# Tuning a minibinder against a bacterial Ryr domain

The surface this binder covers is built mostly from helices, with an adjoining loop near the end of the target chain. It offers leucine, valine and aromatic side chains, interspersed with polar groups that can form hydrogen bonds. The target is a bacterial ryanodine receptor Ryr domain-containing protein, and the sequence here may be a single domain of it.

Target sequence: MPETYTPQPLDTSAVQLPQSLQDLLEKLAENTHEVWAAQRITDGWIFGPQRDDTKKHHPCLVPYDQLPESEKEYDRKTAGESLKAVIAMGYQIVHSQEASHS

Starting minibinder, 90 residues long: SNEQEKVRRQVISLIKEAISALQKGADDETVKKFIYKFFSLYEKASEAGAAKTASIAVMIFNAIILLREGWISRETVIAVLKKGLKALQQ

Modelled complex:
């Protein structure tokens, strides 16, 4: 094992996302894709069945619902790690309407 | 690398700007601009191989979305930003 440096990212392995956040996770994954796609379109990219950096073609420039499951799963993992990091910091993720006391 | 250091400094600068804006009560349009800016830096950090910087940028990106959707408070996002800043300044 190296003795001089070992990266120590936040350990989220013990954090499990409650089922109530699964719909939120899916919405965050979709939003991540939509932000990515908007930036690509602004940069002149269009849909193409094969990625071609010279022609600026990308096969994932489709609505989120039309993405292959492997691509959706990548976006879900990214969003999930963000949610787990917030929870690992000791914060709760609760919708404000549900937390209202009025 | 030089590109990793450059993007790290860009994320640090943006975090400081976001903390200030949120503390001053930034409106929704200003908060929305941070979403796009943090996502852009997340991609630049990923391209540069700056994994720690990329992870922090995307975490903040999602935290700001959670704020706008009513899932976490402005105070929580500021705390996330401050922890990210500390991690990048080491």
């Amino acid at each position: 094992m190296p003795e001089t440096y070992t990266p120590q990212p936040l350990d989220t392995s013990a954090v499990q996302l409650p089922q109530s956040l699964q719909d939120l996770l899916e919405k965050l994954a979709e939003n991540t894709h939509e932000v990515w796609a908007a930036q690509r379109i602004t940069d002149g990219w269009i849909f193409g069945p094969q990625r071609d950096d010279t022609k600026k073609h990308h096969p994932c420039l489709v609505p989120y619902d039309q993405l292959p499951e492997s691509e959706k799963e990548y976006d879900r993992k990214t969003a999930g790690e963000s949610l787990k990091a917030v929870i690992a910091m000791g914060y709760q993720i609760v919708h404000s309407q549900e937390a209202s006391h009025s | 690398s030089n590109e990793q250091e450059k993007v790290r400094r860009q994320v640090i600068s943006l975090i400081k700007e976001a903390i200030s804006a949120l503390q001053k009560g930034a409106d929704d349009e200003t908060v929305k601009k941070f979403i796009y800016k943090f996502f852009s830096l997340y991609e630049k950090a990923s391209e540069a191989g700056a994994a720690k910087t990329a992870s922090i940028a995307v975490m903040i990106f999602n935290a700001i979305i959670l704020l706008r959707e009513g899932w976490i408070s402005r105070e929580t996002v500021i705390a996330v930003l401050k922890k990210g800043l500390k991690a990048l300044q080491q």

All the structures are models, and every effect on binding comes from a calculation on the interface, with no experiment behind it.

In the starting model, the binder's second helix lies against target Val35, Trp36, Gln39 and Arg40. Its third helix crosses a patch that includes target Leu24, Leu28, Thr78 and Ser82. The following loop runs beside target Ile93 to Ser96, and the fourth helix meets target Met89 and Tyr91. Each variant is made from the running best and compared with it, beginning with this design.

1. W71I is predicted to bind far more weakly. Binder Trp71, in the loop after the third helix, nestles against target Leu21, Leu24, Ile93, Val94 and His95, and its backbone hydrogen-bonds to that of Val94. With isoleucine, the binder cannot be placed reliably, so there are no new contacts to inspect. A compact, branched side chain probably cannot cover the surface that the broad indole ring spans.

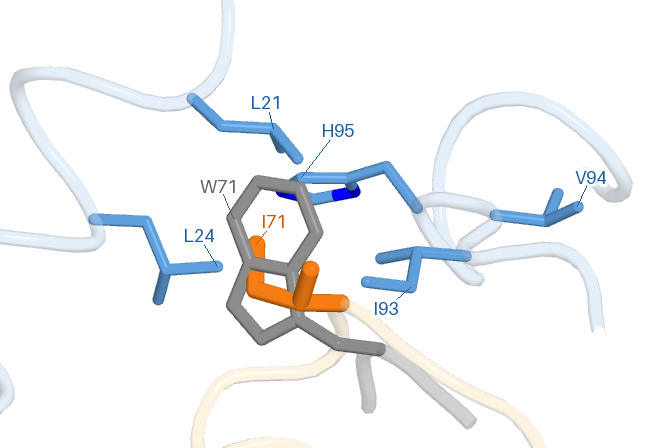
W71I, with the old side chain in gray, the new one in orange, and target Leu21, Leu24, Ile93, Val94 and His95 in blue. In every panel, a dashed line is a polar contact in that particular model; the text follows the consensus of the predictions, so the two can differ.

2. W71Y, at the same loop position, is predicted to impair binding severely. Tyrosine keeps an aromatic ring, but the tryptophan's contacts give way to an uncertain model of the complex. In the starting design, at least, being aromatic does not seem to be enough.

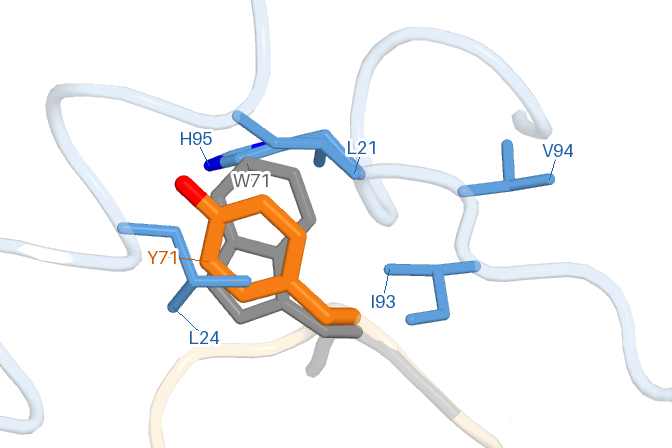
W71Y beside target Leu21, Leu24, Ile93, Val94 and His95.

3. I65T, in the third helix, is predicted to bind much more tightly. Binder Ile65 rests against target Leu28, and threonine keeps that contact while adding a hydrogen bond to target Asn31. Threonine carries both a methyl group and a hydroxyl, which plausibly suits a spot where a greasy side chain borders an amide. I65T is carried forward into the running best.

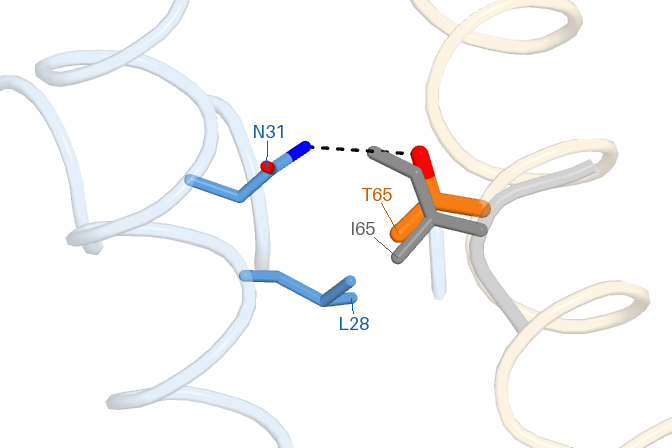
I65T with target Leu28 and Asn31.

4. F39V, in the second helix, is predicted to be very harmful. In the running best, binder Phe39 lies against target Val35 and Trp36, whereas the valine variant has no dependable bound arrangement. Valine is much shorter and less comfortable in a helix, so lost reach and a less stable helix are both possible causes. Phe39 stays.

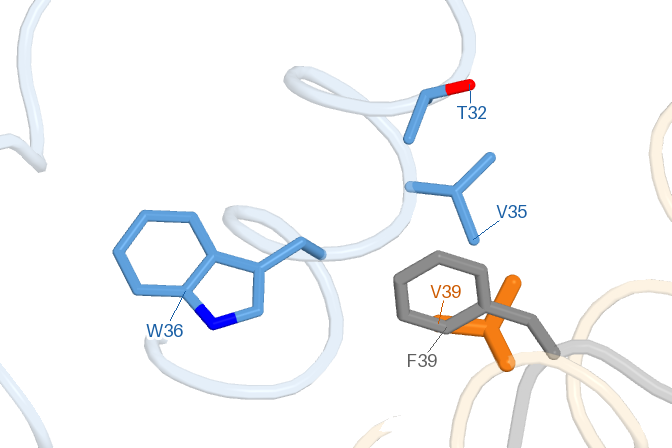
F39V near target Thr32, Val35 and Trp36.

5. E43L leaves predicted binding about the same. Binder Glu43, a turn further along the second helix, forms a salt bridge with target Arg40. Leucine gives that up and leans on target Trp36, while binder Phe39 picks up a contact with target Thr32. The new packing may offset the lost charge pair, or the pair may be worth little to begin with. The mutation is not kept.

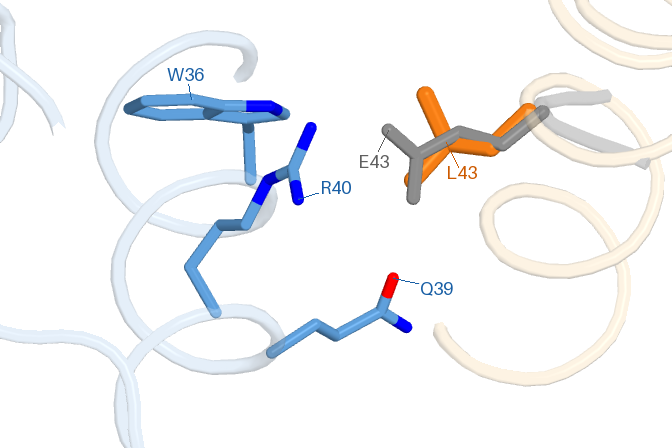
E43L alongside target Trp36, Gln39 and Arg40.

6. With V58D, the design is predicted to bind far more weakly. Binder Val58, in the third helix, sits against target Thr78, and the aspartate variant yields no trustworthy complex. A likely explanation is the cost of stripping water from a charged group and pressing it into a place that suits a small nonpolar one. The running best keeps valine.

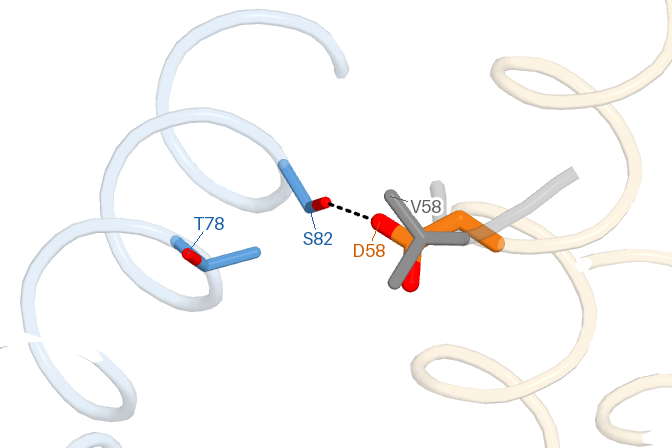
V58D with target Thr78 and Ser82.

7. W71I, now on the design carrying I65T, is again predicted to impair binding greatly. Binder Trp71 still spans target Leu21, Leu24 and the stretch from Ile93 to His95, and isoleucine again leaves the binder's placement unresolved. The gain at position 65 apparently cannot make up for this change in the loop.

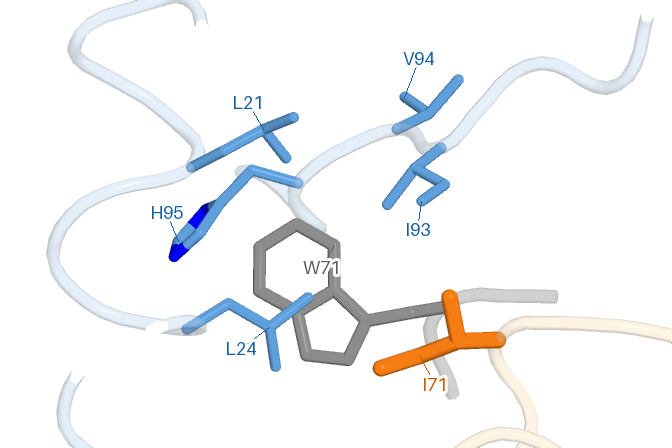
W71I among target Leu21, Leu24, Ile93, Val94 and His95.

8. I72Y, at the next loop position, is predicted to be strongly harmful. Binder Ile72 touches target Ile93, a simple pairing of aliphatic side chains. The longer, rigid tyrosine may crowd the site or disturb the loop, though without a credible model of the bound variant that remains a guess. Ile72 is retained.

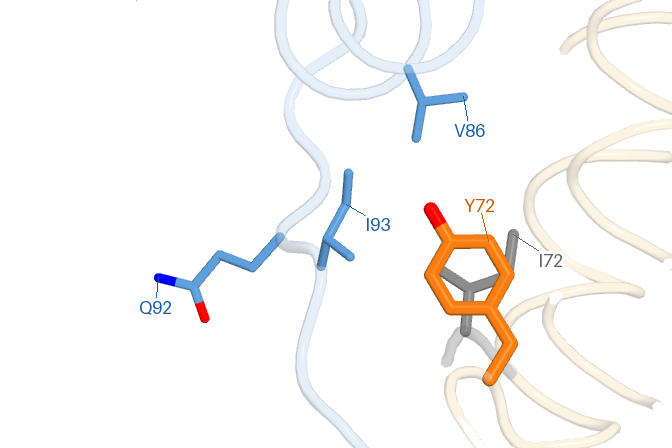
I72Y near target Val86, Gln92 and Ile93.

9. I35V, in the second helix, is predicted to be harmless, with no real gain either. Binder Ile35 only grazes the target's Val35, and the shorter valine makes no consistent contact with the target. A residue at the fringe of the interface can evidently spare a carbon. The running best is unchanged.

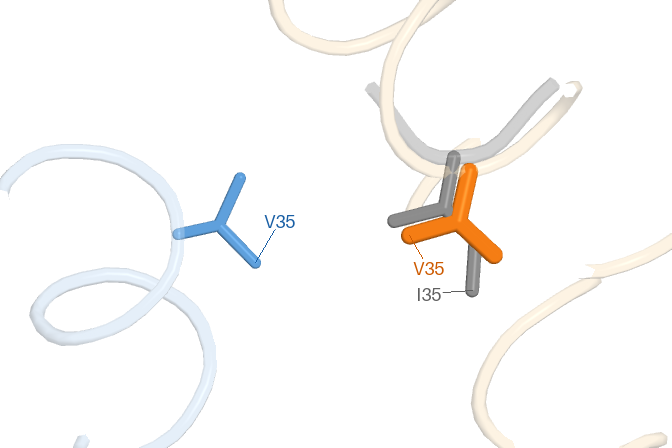
The binder mutation I35V beside the target's Val35.

10. W71Y, this time with I65T in place, is predicted to bind more weakly, although the drop is smaller than in the starting design. Tyrosine holds on to target Leu24, Ile93 and His95 and preserves the backbone hydrogen bond to Val94, but loses the tryptophan's packing against Leu21 and Val94. Elsewhere, binder Phe39 gains a contact with target Gln39. The smaller ring's reduced coverage may account for the loss, and tryptophan stays.

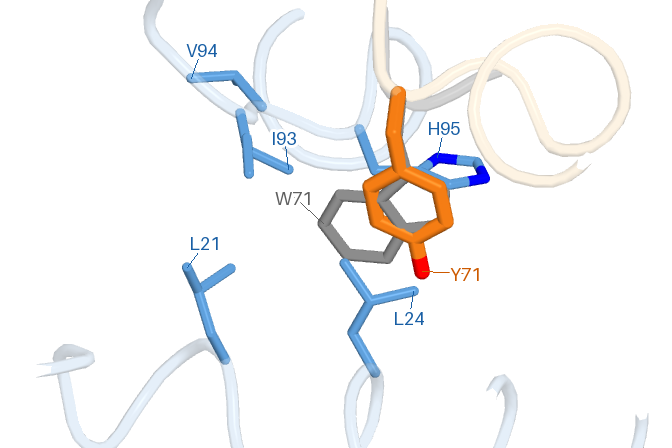
W71Y shown with target Leu21, Leu24, Ile93, Val94 and His95.

11. M59L, in the third helix, is predicted to improve binding substantially. Binder Met59 contacts target Ala85 and Met89, while leucine settles against Ser82 and Ala85. Leucine favors helices and has less flexibility to lose on binding, so it may fit this part of the target helix at lower cost. The modest shift in contacts does not by itself explain so large a gain. M59L joins I65T in the running best.

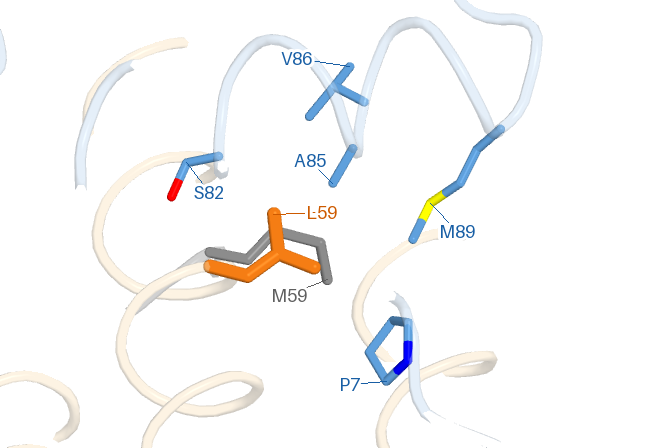
M59L with target Pro7, Ser82, Ala85, Val86 and Met89.

12. W71Y, on the design with both I65T and M59L, makes little difference to predicted binding. Tyrosine lacks the tryptophan's contact with target Leu21, but here it reaches Leu24, Ile93, Val94 and His95 and keeps the backbone hydrogen bond. Binder Val80 also comes into contact with target Met89. A better-seated third helix may make the loop more forgiving, a reminder that a mutation's effect depends on the design around it. With no advantage to tyrosine, Trp71 remains.

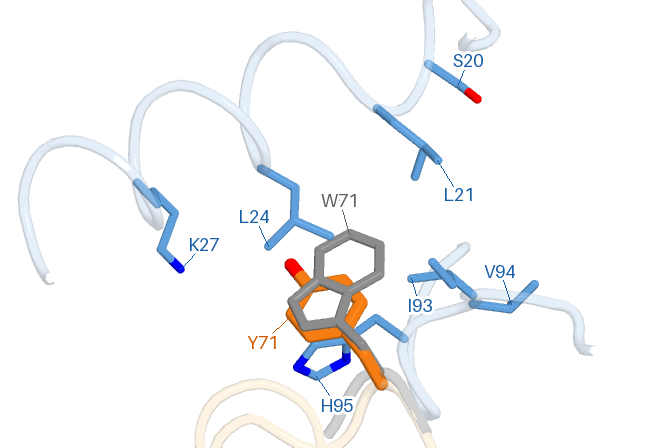
W71Y amid target Ser20, Leu21, Leu24, Lys27, Ile93, Val94 and His95.

13. L66A, in the third helix, is predicted to be roughly neutral. Binder Leu66 fits among target Leu24, Leu28 and Leu83, of which alanine reaches only Leu24. Its neighbors adjust, however: binder Asn62 now touches target Leu28, and binder Thr65 lies against target Asn31 and regains a hydrogen bond to it that the running best's model lacks. These additions may compensate for the missing bulk. The alanine is not carried forward.

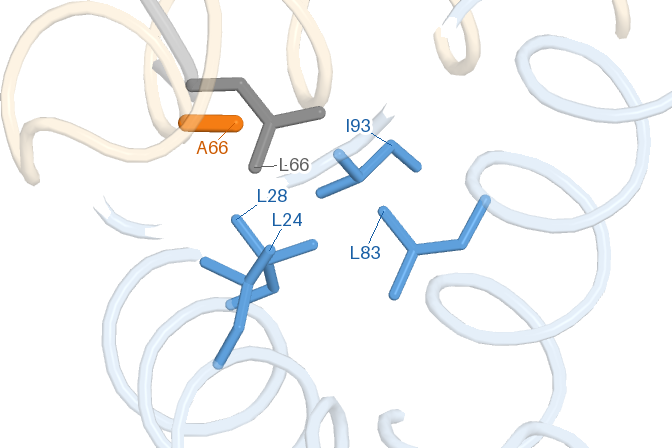
L66A facing target Leu24, Leu28, Leu83 and Ile93.

14. E43G is predicted to bind about as tightly as the running best. The salt bridge from binder Glu43 to target Arg40 disappears, and glycine offers no lasting contact in its place. Together with the leucine variant, this suggests that the bridge contributes little, as is common for charge pairs that must compete with water. Glu43 is left as it is.

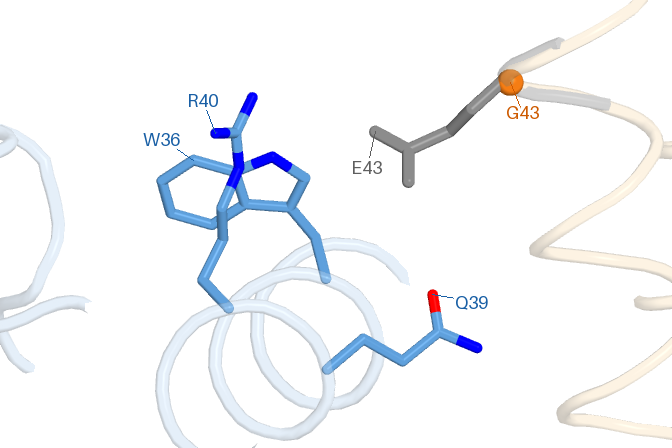
E43G next to target Trp36, Gln39 and Arg40.

15. E69W, at the end of the third helix, is predicted to be helpful. Binder Glu69 engages the target only through a backbone hydrogen bond to His95. Tryptophan keeps that bond and lays its ring across target Leu24, Lys27, Leu28 and Asn31. The gain probably comes from covering helical surface that glutamate leaves unused, since even lysine has a nonpolar stem for a ring to rest on. E69W enters the running best alongside I65T and M59L.

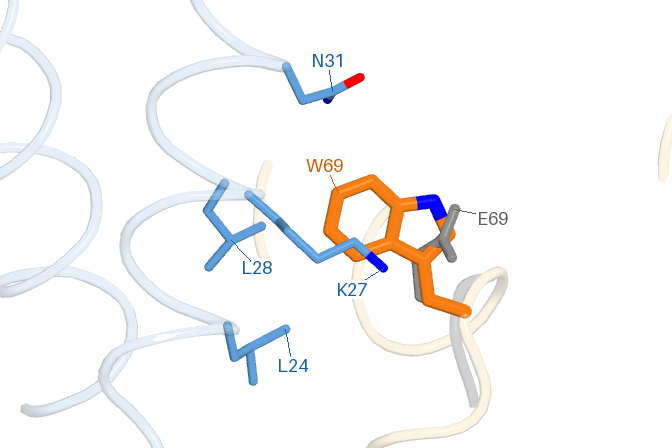
E69W with target Leu24, Lys27, Leu28 and Asn31.

16. W71E is predicted to impair binding. In the current running best, binder Trp71 contacts target Leu24, Ile93, Val94 and His95. Glutamate retains only the Leu24 contact and the backbone hydrogen bond to Val94. Nearby backbone hydrogen bonds also vanish, from binder Trp69 to target His95 and from binder Gly70 to target Ser96. This suggests that a ring at position 71 helps hold the surrounding segment against the target in a way that a flexible, charged side chain cannot. The mutation is dropped.

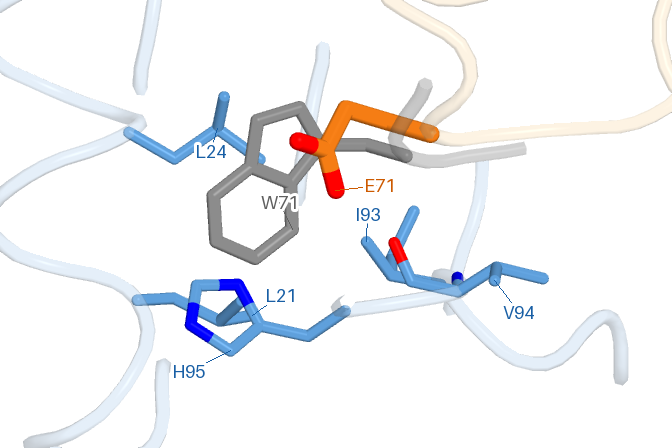
W71E beside target Leu21, Leu24, Ile93, Val94 and His95.

17. W71Y, with E69W now present, is predicted to be harmless, leaving binding about level. Tyrosine matches the tryptophan's contacts with target Leu24, Ile93, Val94 and His95, as well as its backbone hydrogen bond to Val94. Neither ring reaches target Leu21 in this setting, and the two appear to do much the same job. The running best stands.

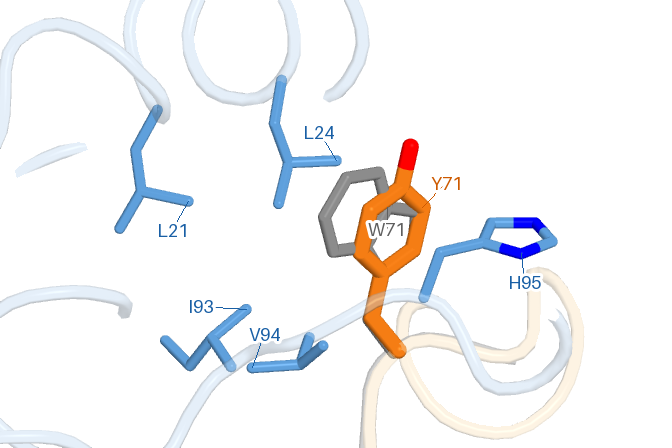
W71Y in the company of target Leu21, Leu24, Ile93, Val94 and His95.

The best design overall is M59L+I65T+E69W. It is predicted to bind far more tightly than the starting design, and its interface is modelled with confidence.

Final sequence: SNEQEKVRRQVISLIKEAISALQKGADDETVKKFIYKFFSLYEKASEAGAAKTASIAVLIFNAITLLRWGWISRETVIAVLKKGLKALQQ

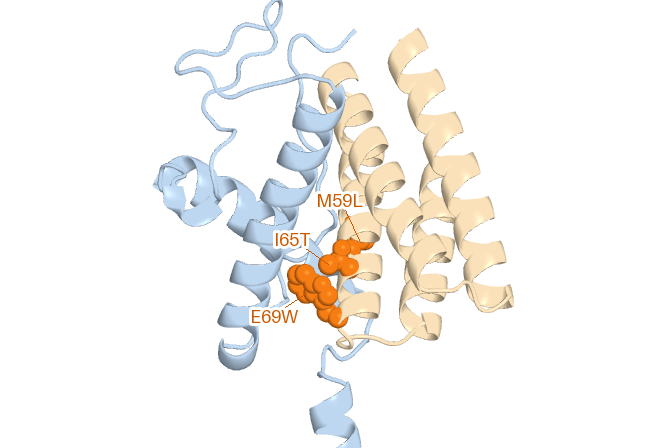
The whole final complex, with the target in pale blue, the binder in pale orange, and the side chains changed by M59L+I65T+E69W as orange spheres.

The predictions favor a binder whose third helix closely matches the target's helical surface. That means leucine at binder position 59, against target Ser82 and Ala85, and tryptophan at 69, over target Leu24, Lys27, Leu28 and Asn31. At 65, beside target Leu28, the smaller and more polar threonine is preferred to isoleucine. Its hydrogen bond to target Asn31 appears in some models but not the final one, so that bond may be only part of the reason.

Around these positions, the predictions favor keeping the binder's aromatic Phe39 against target Val35 and Trp36, its nonpolar Val58 against target Thr78, and its aliphatic Ile72 against target Ile93. Binder position 71 does best with a large aromatic ring between target Leu24 and the Ile93 to His95 stretch. Tryptophan serves throughout, while tyrosine matches it only in the designs carrying both I65T and M59L. Binder positions 35, 43 and 66 look more permissive, at least for the single mutations tried.

The changes to avoid, on these predictions, are shrinking the rings at 39 or 71 to short branched side chains, placing a negative charge at 58 or 71, and putting a bulky ring at 72.